# Mutating a minibinder against ClpS

A methionine stands at the start of a helix on bacterial ClpS, the ATP-dependent Clp protease adapter protein, between a polar loop and a stretch of hydrophobic surface. A 94-residue minibinder was modelled against this site.

Target sequence: MSQNDQQGDVATQKKSKTKAQKPRLFKVIFHNDDYTTMEFVVRALEVIFNKSPAEATQIMLRIHKRGQGVAGVYSREVAETKVHQTKEWARQEGHPLMVTMEPE

Starting binder: MSENVKDFLKRLLARAALSEEDEEEVLEFLEFILEDFDDDEEVRAIFRELKRMLIELFENRDNSEEDLEALAEALVELFERRWRREKEAEEEER

Co-folded model of the target and the binder:
């Protein structure tokens, strides 16, 4: 039941029986605020989103400059998990960091 | 965020003076900034001066607050130029 909408296996079937769908990917987006530290954002990107230190710094600066930035792109379930983990860690550290996800 | 970019970069540079791992982080960040500037002599000139100053920071271990400030300002300048380049590229793709 929880299997995703993986596309069909064989091209010889009638078009109505096989749907050529691929899993939707979701962007995870960090939003800038006046209270979250740059250090926390970099650590979250490194630890939760597996960014290198340099890439994490790049993304953090983009969030600061543009007001938001993409932390990564994942399947729906993985994106949901990373959003939850990031919010939870932010709250533990006292940061109001807003994290959302949207279709790519 | 609760701090500005220059102060963050000064702290990063101060850490890099004490640790090879943090030194590598600074150098990788420079590589990101300069990725799209191979044909821009002005940016390359800033990079050469910044690289010279960074080598002195990493070898000296005894840099003053003034030196850290100058390095951080140079990094901010390169980042601002990178930011403008990215913004221009986005406008062209529309």
């Amino acid at each position: 039941m929880s299997q995703n909408d993986q596309q069909g296996d064989v091209a010889t079937q009638k078009k109505s029986k096989t749907k050529a769908q691929k899993p939707r990917l979701f962007k995870v987006i960090f939003h800038n605020d006046d209270y979250t530290t740059m250090e926390f954002v970099v650590r979250a990107l490194e630890v939760i989103f597996n960014k290198s230190p340099a890439e994490a710094t790049q993304i953090m600066l983009r969030i600061h400059k543009r007001g938001q930035g993409v932390a990564g792109v994942y399947s729906r379930e993985v994106a949901e998990t990373k959003v939850h983990q990031t919010k939870e860690w932010a709250r533990q550290e006292g940061h109001p960091l807003m994290v959302t996800m949207e279709p790519e | 965020m609760s701090e500005n970019v220059k102060d963050f970069l000064k702290r990063l540079l101060a850490r890099a003076a004490l640790s090879e791992e943090d030194e590598e982080e600074v150098l990788e960040f420079l590589e990101f900034i300069l990725e799209d500037f191979d044909d821009d002599e002005e940016v390359r000139a800033i990079f050469r001066e910044l690289k010279r100053m960074l080598i002195e920071l990493f070898e000296n271990r005894d840099n003053s607050e003034e030196d850290l400030e100058a390095l951080a300002e140079a990094l901010v300048e390169l980042f601002e130029r990178r930011w403008r380049r990215e913004k221009e590229a986005e406008e062209e793709e529309r």

All structures and changes in binding described here were computed, and none was measured.

That methionine, target M38, was surrounded by the binder's M1, E3 and F8. Binder helix 2 lay along target P53, A54, T57, Q58 and L61, while helix 4 faced the basic patch of target R62, K65 and R66. Each candidate carried mutations in the binder and was compared with the baseline, the best design up to that point.

## The N-terminal loop and helices 2 and 4

N4S left predicted binding essentially unchanged. Asparagine and serine both only grazed target M38, so this loop position appeared to ask little of its side chain. The baseline kept N4.

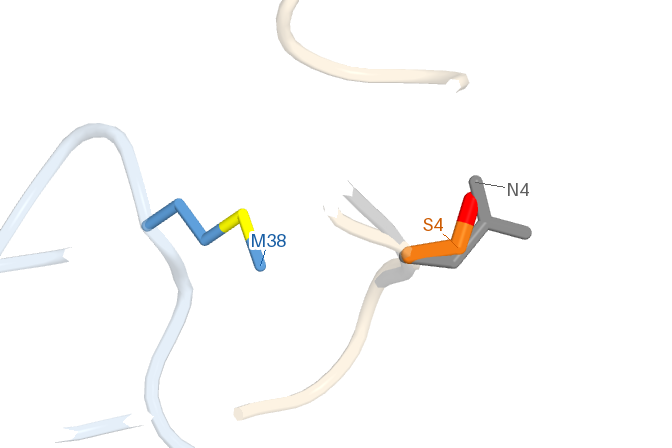
N4S beside target M38, with the old side chain in gray, the new one in orange and target residues in blue. Dashes in these pictures mark polar contacts in a single prediction; the text goes by what most predictions agree on, which may be fewer bonds.

F79Y with E86K, both in helix 4, was predicted to bind worse. F79 had rested on target L61, and E86 had formed salt bridges with target R62 and R66. The candidate could not be placed reliably. A lysine facing arginines was a plausible liability, but the two effects could not be separated.

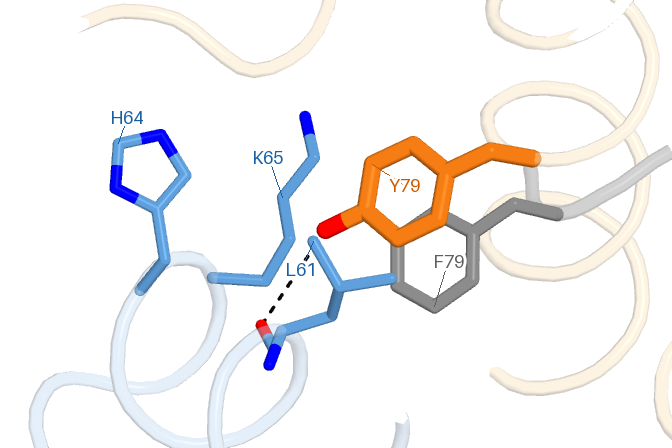
F79Y with target L61, H64 and K65.

F29L raised computed binding. In helix 2, phenylalanine had lain against target T57 and L61; leucine kept T57 and met Q58 in place of L61. Binder E25 also gained a hydrogen bond to target T57. The smaller hydrophobic side chain may have let the helices settle together more comfortably. This candidate became the baseline.

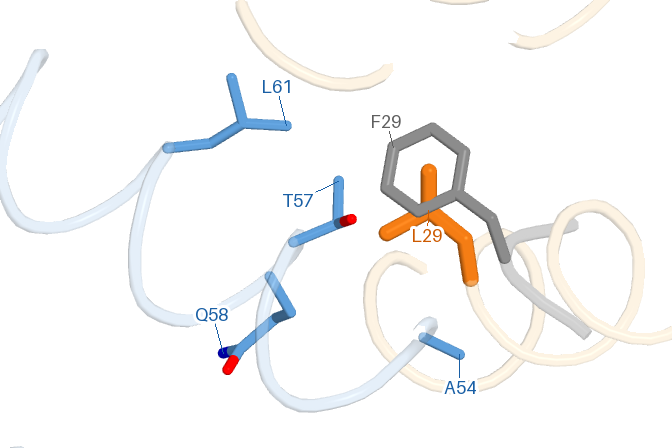
F29L with target A54, T57, Q58 and L61.

S2H made no appreciable difference to predicted binding. Serine had contacted target Y35 and shared a backbone hydrogen bond with T36, whereas histidine only brushed D34 and T36. Binder M1 lost contact with target T36, but binder E3 gained a backbone hydrogen bond to target H64, perhaps in compensation. S2 stayed.

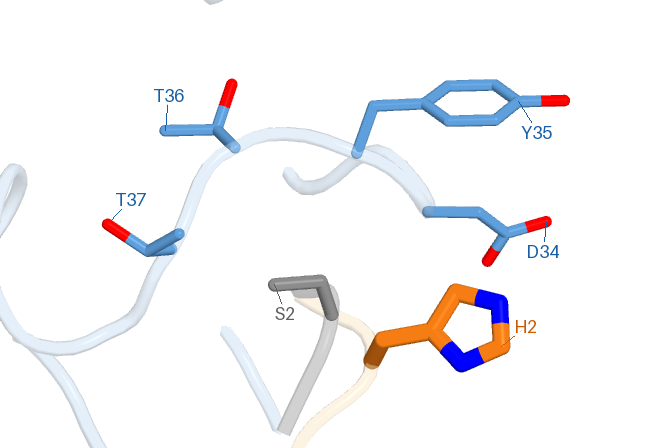
S2H with target D34, Y35, T36 and T37.

## Around target M38

E3D with R11F was less likely to bind, by the model. Aspartate preserved the glutamate's contact with target M38 and its hydrogen bond to that residue's backbone. Position 11, in helix 1, had no persistent target contact before or after. Binder F8 lost touch with target T57, but the contacts did not reveal which mutation was responsible.

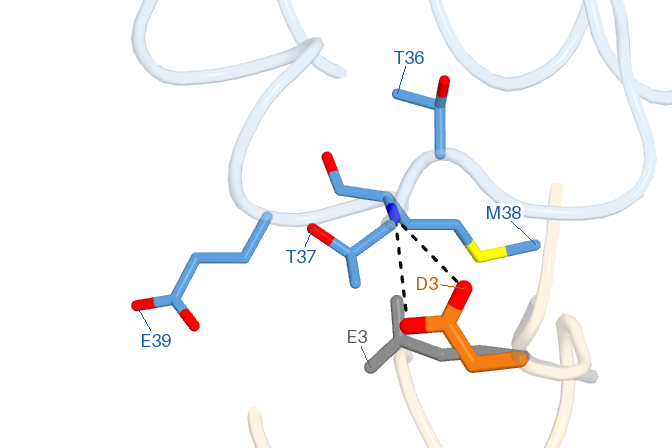
E3D with target T36, T37, M38 and E39.

F8D sharply reduced predicted binding. From helix 1, the phenylalanine had covered target M38, V42, T57 and M60; with aspartate, the model found no dependable arrangement of the complex. Losing a large ring and putting a charge against this mostly nonpolar surface were both likely to be costly.

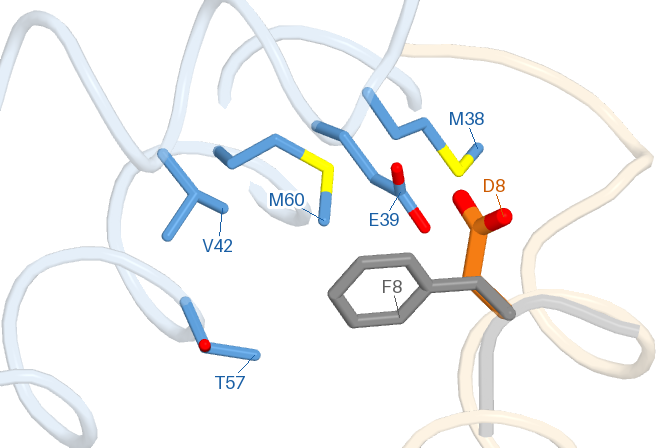
F8D, with the candidate laid onto the earlier design's pose, beside target M38, E39, V42, T57 and M60.

## Helix 4 and the basic patch

With E90R, computed binding went down. The glutamate's salt bridge to target R66 disappeared, and arginine found no lasting partner. Binder V5 gained contact with target M38, which evidently did not make up for the lost charge pair.

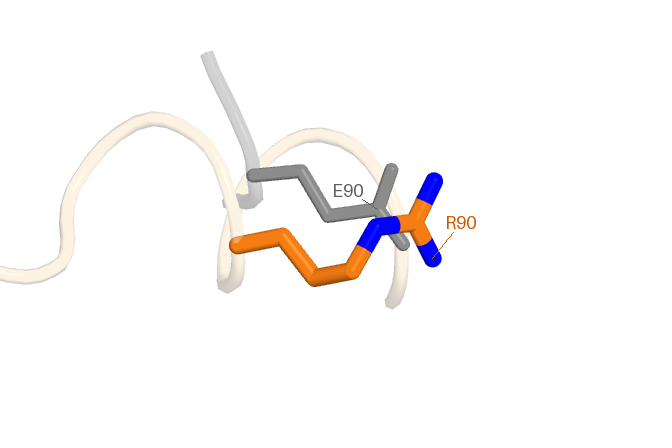
E90R, with the old binder laid onto the new pose and no target residue close enough to be drawn.

F79Y, this time alone, was predicted to bind worse. Tyrosine kept the contact with target L61 and added a hydrogen bond to its backbone. The contacts therefore did not explain the loss, although the cost of burying a hydroxyl can exceed what its hydrogen bond returns.

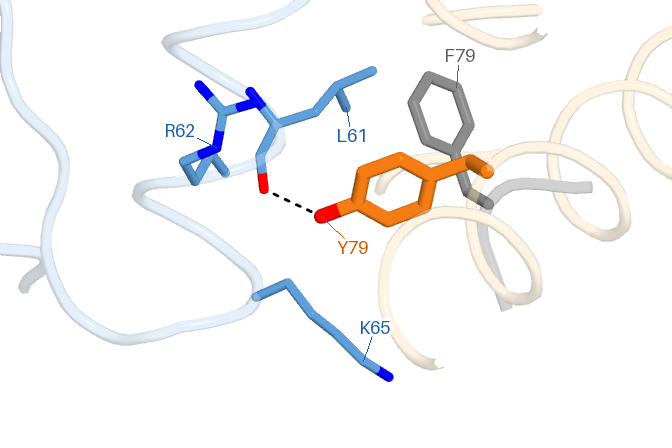
F79Y with target L61, R62 and K65.

F79A with R82Y was far less likely to bind, by the model. F79 had leaned on target L61, and binder R82 had sat near the like charge of target R62. No trustworthy placement emerged for the candidate. Any relief of repulsion may have been outweighed by removing the ring at 79, though neither mutation was tested alone.

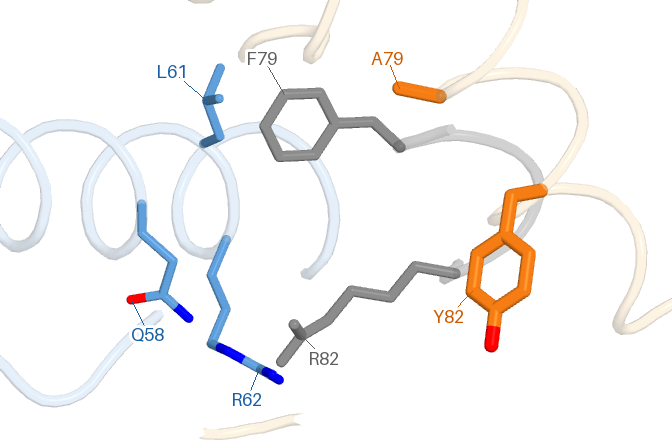
R82Y and F79A, with the candidate laid onto the earlier design's pose, beside target Q58, L61 and R62.

E3G with W83I greatly improved predicted binding. Glycine gave up the hydrogen bond to the backbone of target M38 and retained only a faint contact. At 83, tryptophan had lain on target L61 and K65, while isoleucine sat against R62 and R66, whose long aliphatic stems can accommodate a hydrophobic neighbor.

Elsewhere, binder S2 gained a hydrogen bond to the backbone of target Y35, V5 reached target M38, and F79 reached target R62. Binder F8 and E25 lost their interactions with target T57. A more flexible loop, a less bulky helix 4, or both might have allowed a better fit. The pair was carried into the baseline.

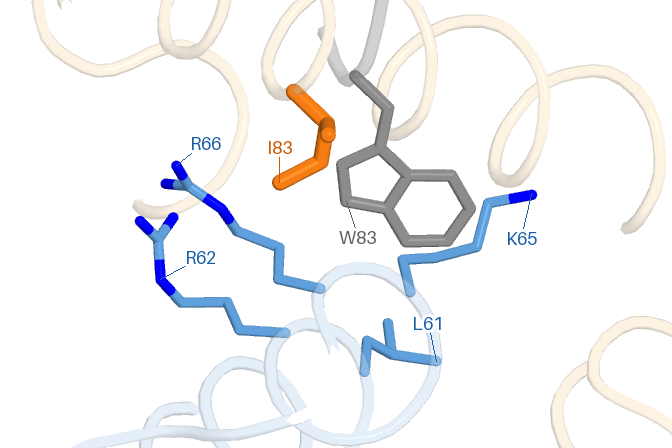
W83I with target L61, R62, K65 and R66.

## The first residue and helices 1 and 2

M1F with E25G lowered computed binding. Methionine had nestled among target T36, T37, M38, V41, M60, I63 and H64, with its backbone hydrogen-bonded to N32 and D33. Phenylalanine kept most of this, lost T37, added side-chain contact with N32 and L97, and made a backbone hydrogen bond to H64. Binder F8 regained target T57. In helix 2, however, glycine surrendered the glutamate's contact with target P53 and scarcely reached A54. The baseline stood.

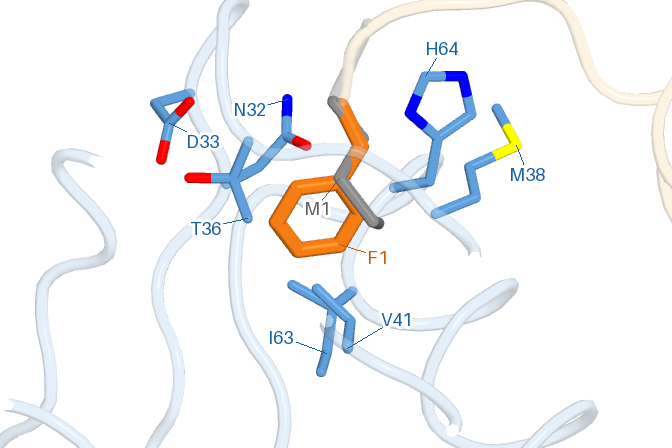
M1F with target N32, D33, T36, M38, V41, I63 and H64.

F8G with I83V was predicted to bind much worse. F8 had been contacting target M38, E39 and M60, and I83 target R62 and R66; the candidate's position on the target was uncertain. Removing the ring was the likelier cause, given F8D, but the shorter valine could have contributed.

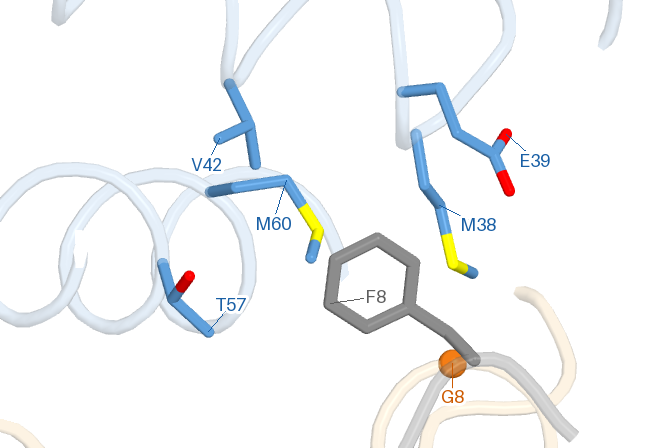
F8G, with the candidate laid onto the earlier design's pose, beside target M38, E39, V42, T57 and M60.

V5F made computed binding fall steeply. Valine had fitted against target M38, L61 and H64. Phenylalanine kept M38 and L61 and reached T57 and M60, but left H64. Binder L29 and F79 picked up target A54 and T57, respectively, while S2 lost its hydrogen bond to target Y35. Binder E25 and E28 both came off target A54, and E25 approached the like-charged target E46. Such widespread shifts suggested that the ring was too large and displaced the binder.

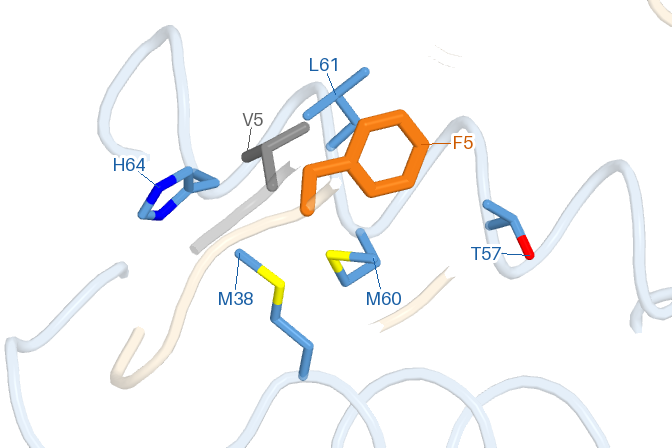
V5F with target M38, T57, M60, L61 and H64.

After E28S, the binder was less likely to bind, by the model. Glutamate had rested against target A54, which serine hardly reached. No salt bridge was involved, so the glutamate's value probably lay in its length or its greater preference for a helix.

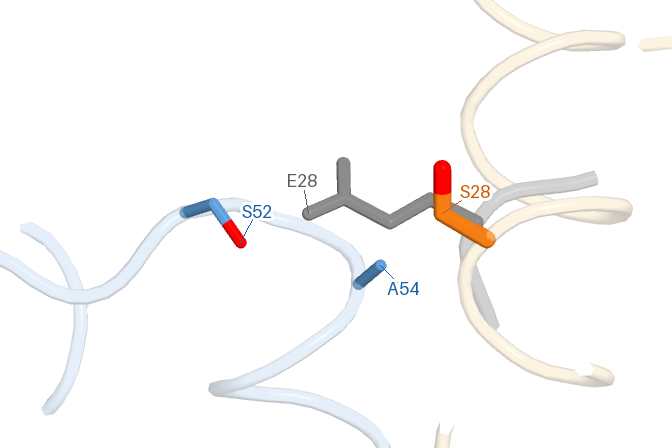
E28S with target S52 and A54.

## The edges of the interface

M1F with E86F greatly reduced predicted binding. F1 again occupied the methionine's pocket and reached target L97, and binder F8 again touched target T57. F86 had no consistent target contact, so the salt bridges to target R62 and R66 were gone. Binder F79 also lost target R62.

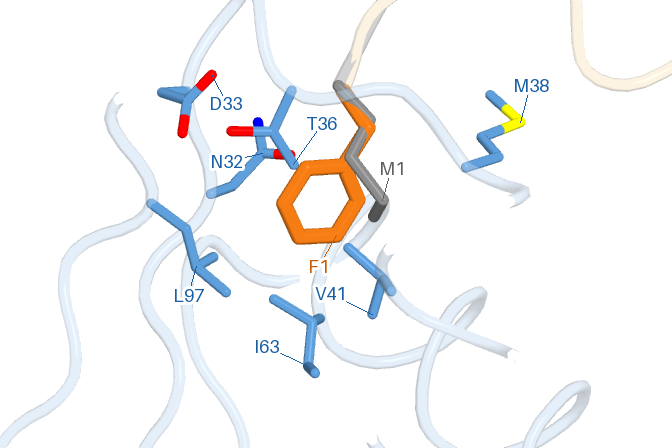
M1F with target N32, D33, T36, M38, V41, I63 and L97.

E25G alone was predicted to bind worse. Contact with target P53 vanished, contact with A54 became marginal, and binder V5 slipped off target M38. Glycine offers no side chain and tends to destabilize helices, and either could have mattered. This mutation was enough to account for the earlier decline alongside M1F.

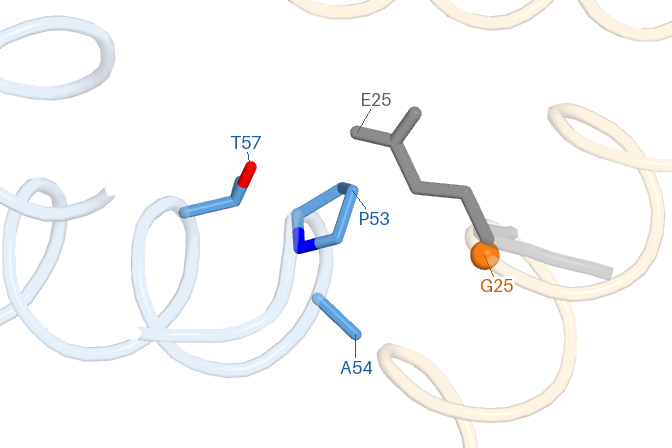
E25G with target P53, A54 and T57.

K87R with E90F brought computed binding down. In helix 4, K87 had only skimmed target K65 and R66, while E90 had paired with R66. Neither replacement held a target contact. As with E90R, loss of that salt bridge was the simplest reading, although K87R was not isolated.

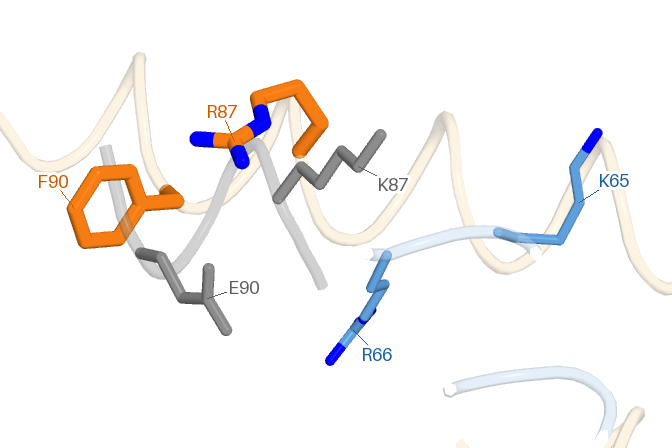
K87R and E90F with target K65 and R66.

With E86F alone, predicted binding was much reduced. The ring lay against target R66 but could not replace the salt bridges to R62 and R66, and binder F79 again lost target R62. The acid thus appeared central to this patch, and the earlier large drop could be explained without M1F.

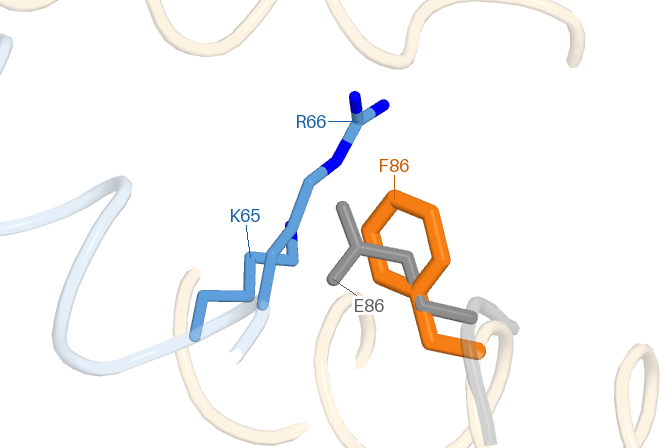
E86F, with the old binder laid onto the new pose, beside target K65 and R66.

N4S, retried on the current baseline, left computed binding about level. Either side chain again made only glancing contact with target M38, and N4 was retained.

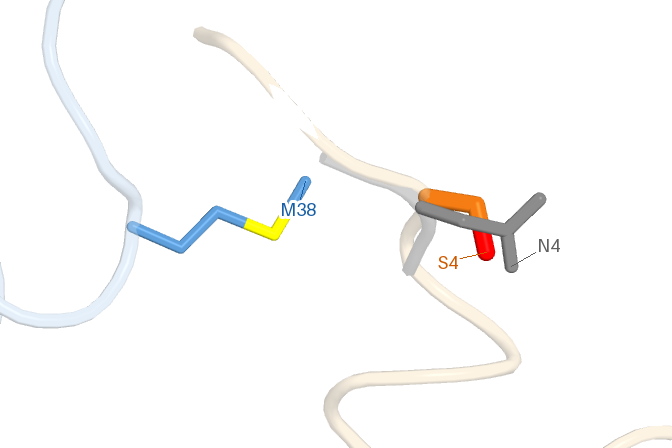
N4S beside target M38.

## What ClpS wants from a binder

The best design carried E3G, F29L and W83I. It was predicted to bind far better than the starting binder, with a confidently modelled interface.

Final binder: MSGNVKDFLKRLLARAALSEEDEEEVLELLEFILEDFDDDEEVRAIFRELKRMLIELFENRDNSEEDLEALAEALVELFERRIRREKEAEEEER

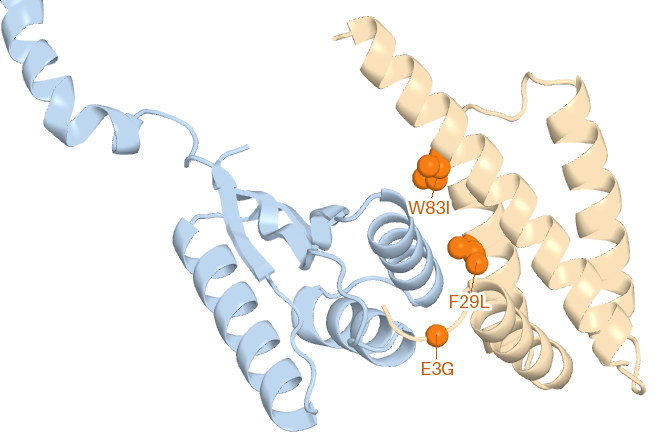
The whole final complex, with the target in pale blue, the binder in pale orange and side chains that differ from the start as orange spheres.

The predictions favored a hydrophobic cluster around target M38 and M60. Binder M1 filled the pocket, its backbone bonded to target N32 and D33, with compact V5 and aromatic F8 alongside. Phenylalanine also fitted at position 1 but was never tested alone. Positions 2 and 4 tolerated the polar substitutions tried.

Along the target helix from P53 to R66, the predictions favored leucine at binder 29, glutamates long enough to reach target A54 at 25 and 28, and phenylalanine over tyrosine at 79. Isoleucine at 83 was favored together with glycine at 3. The basic patch called for acids: binder E86 and E90 paired with the target arginines, and E80, which was never varied, with target K65.

The changes to avoid, by these predictions, were removing the ring at 8, adding bulk at 5, shortening 25 or 28, and replacing the acids at 86 or 90 with basic or aromatic side chains.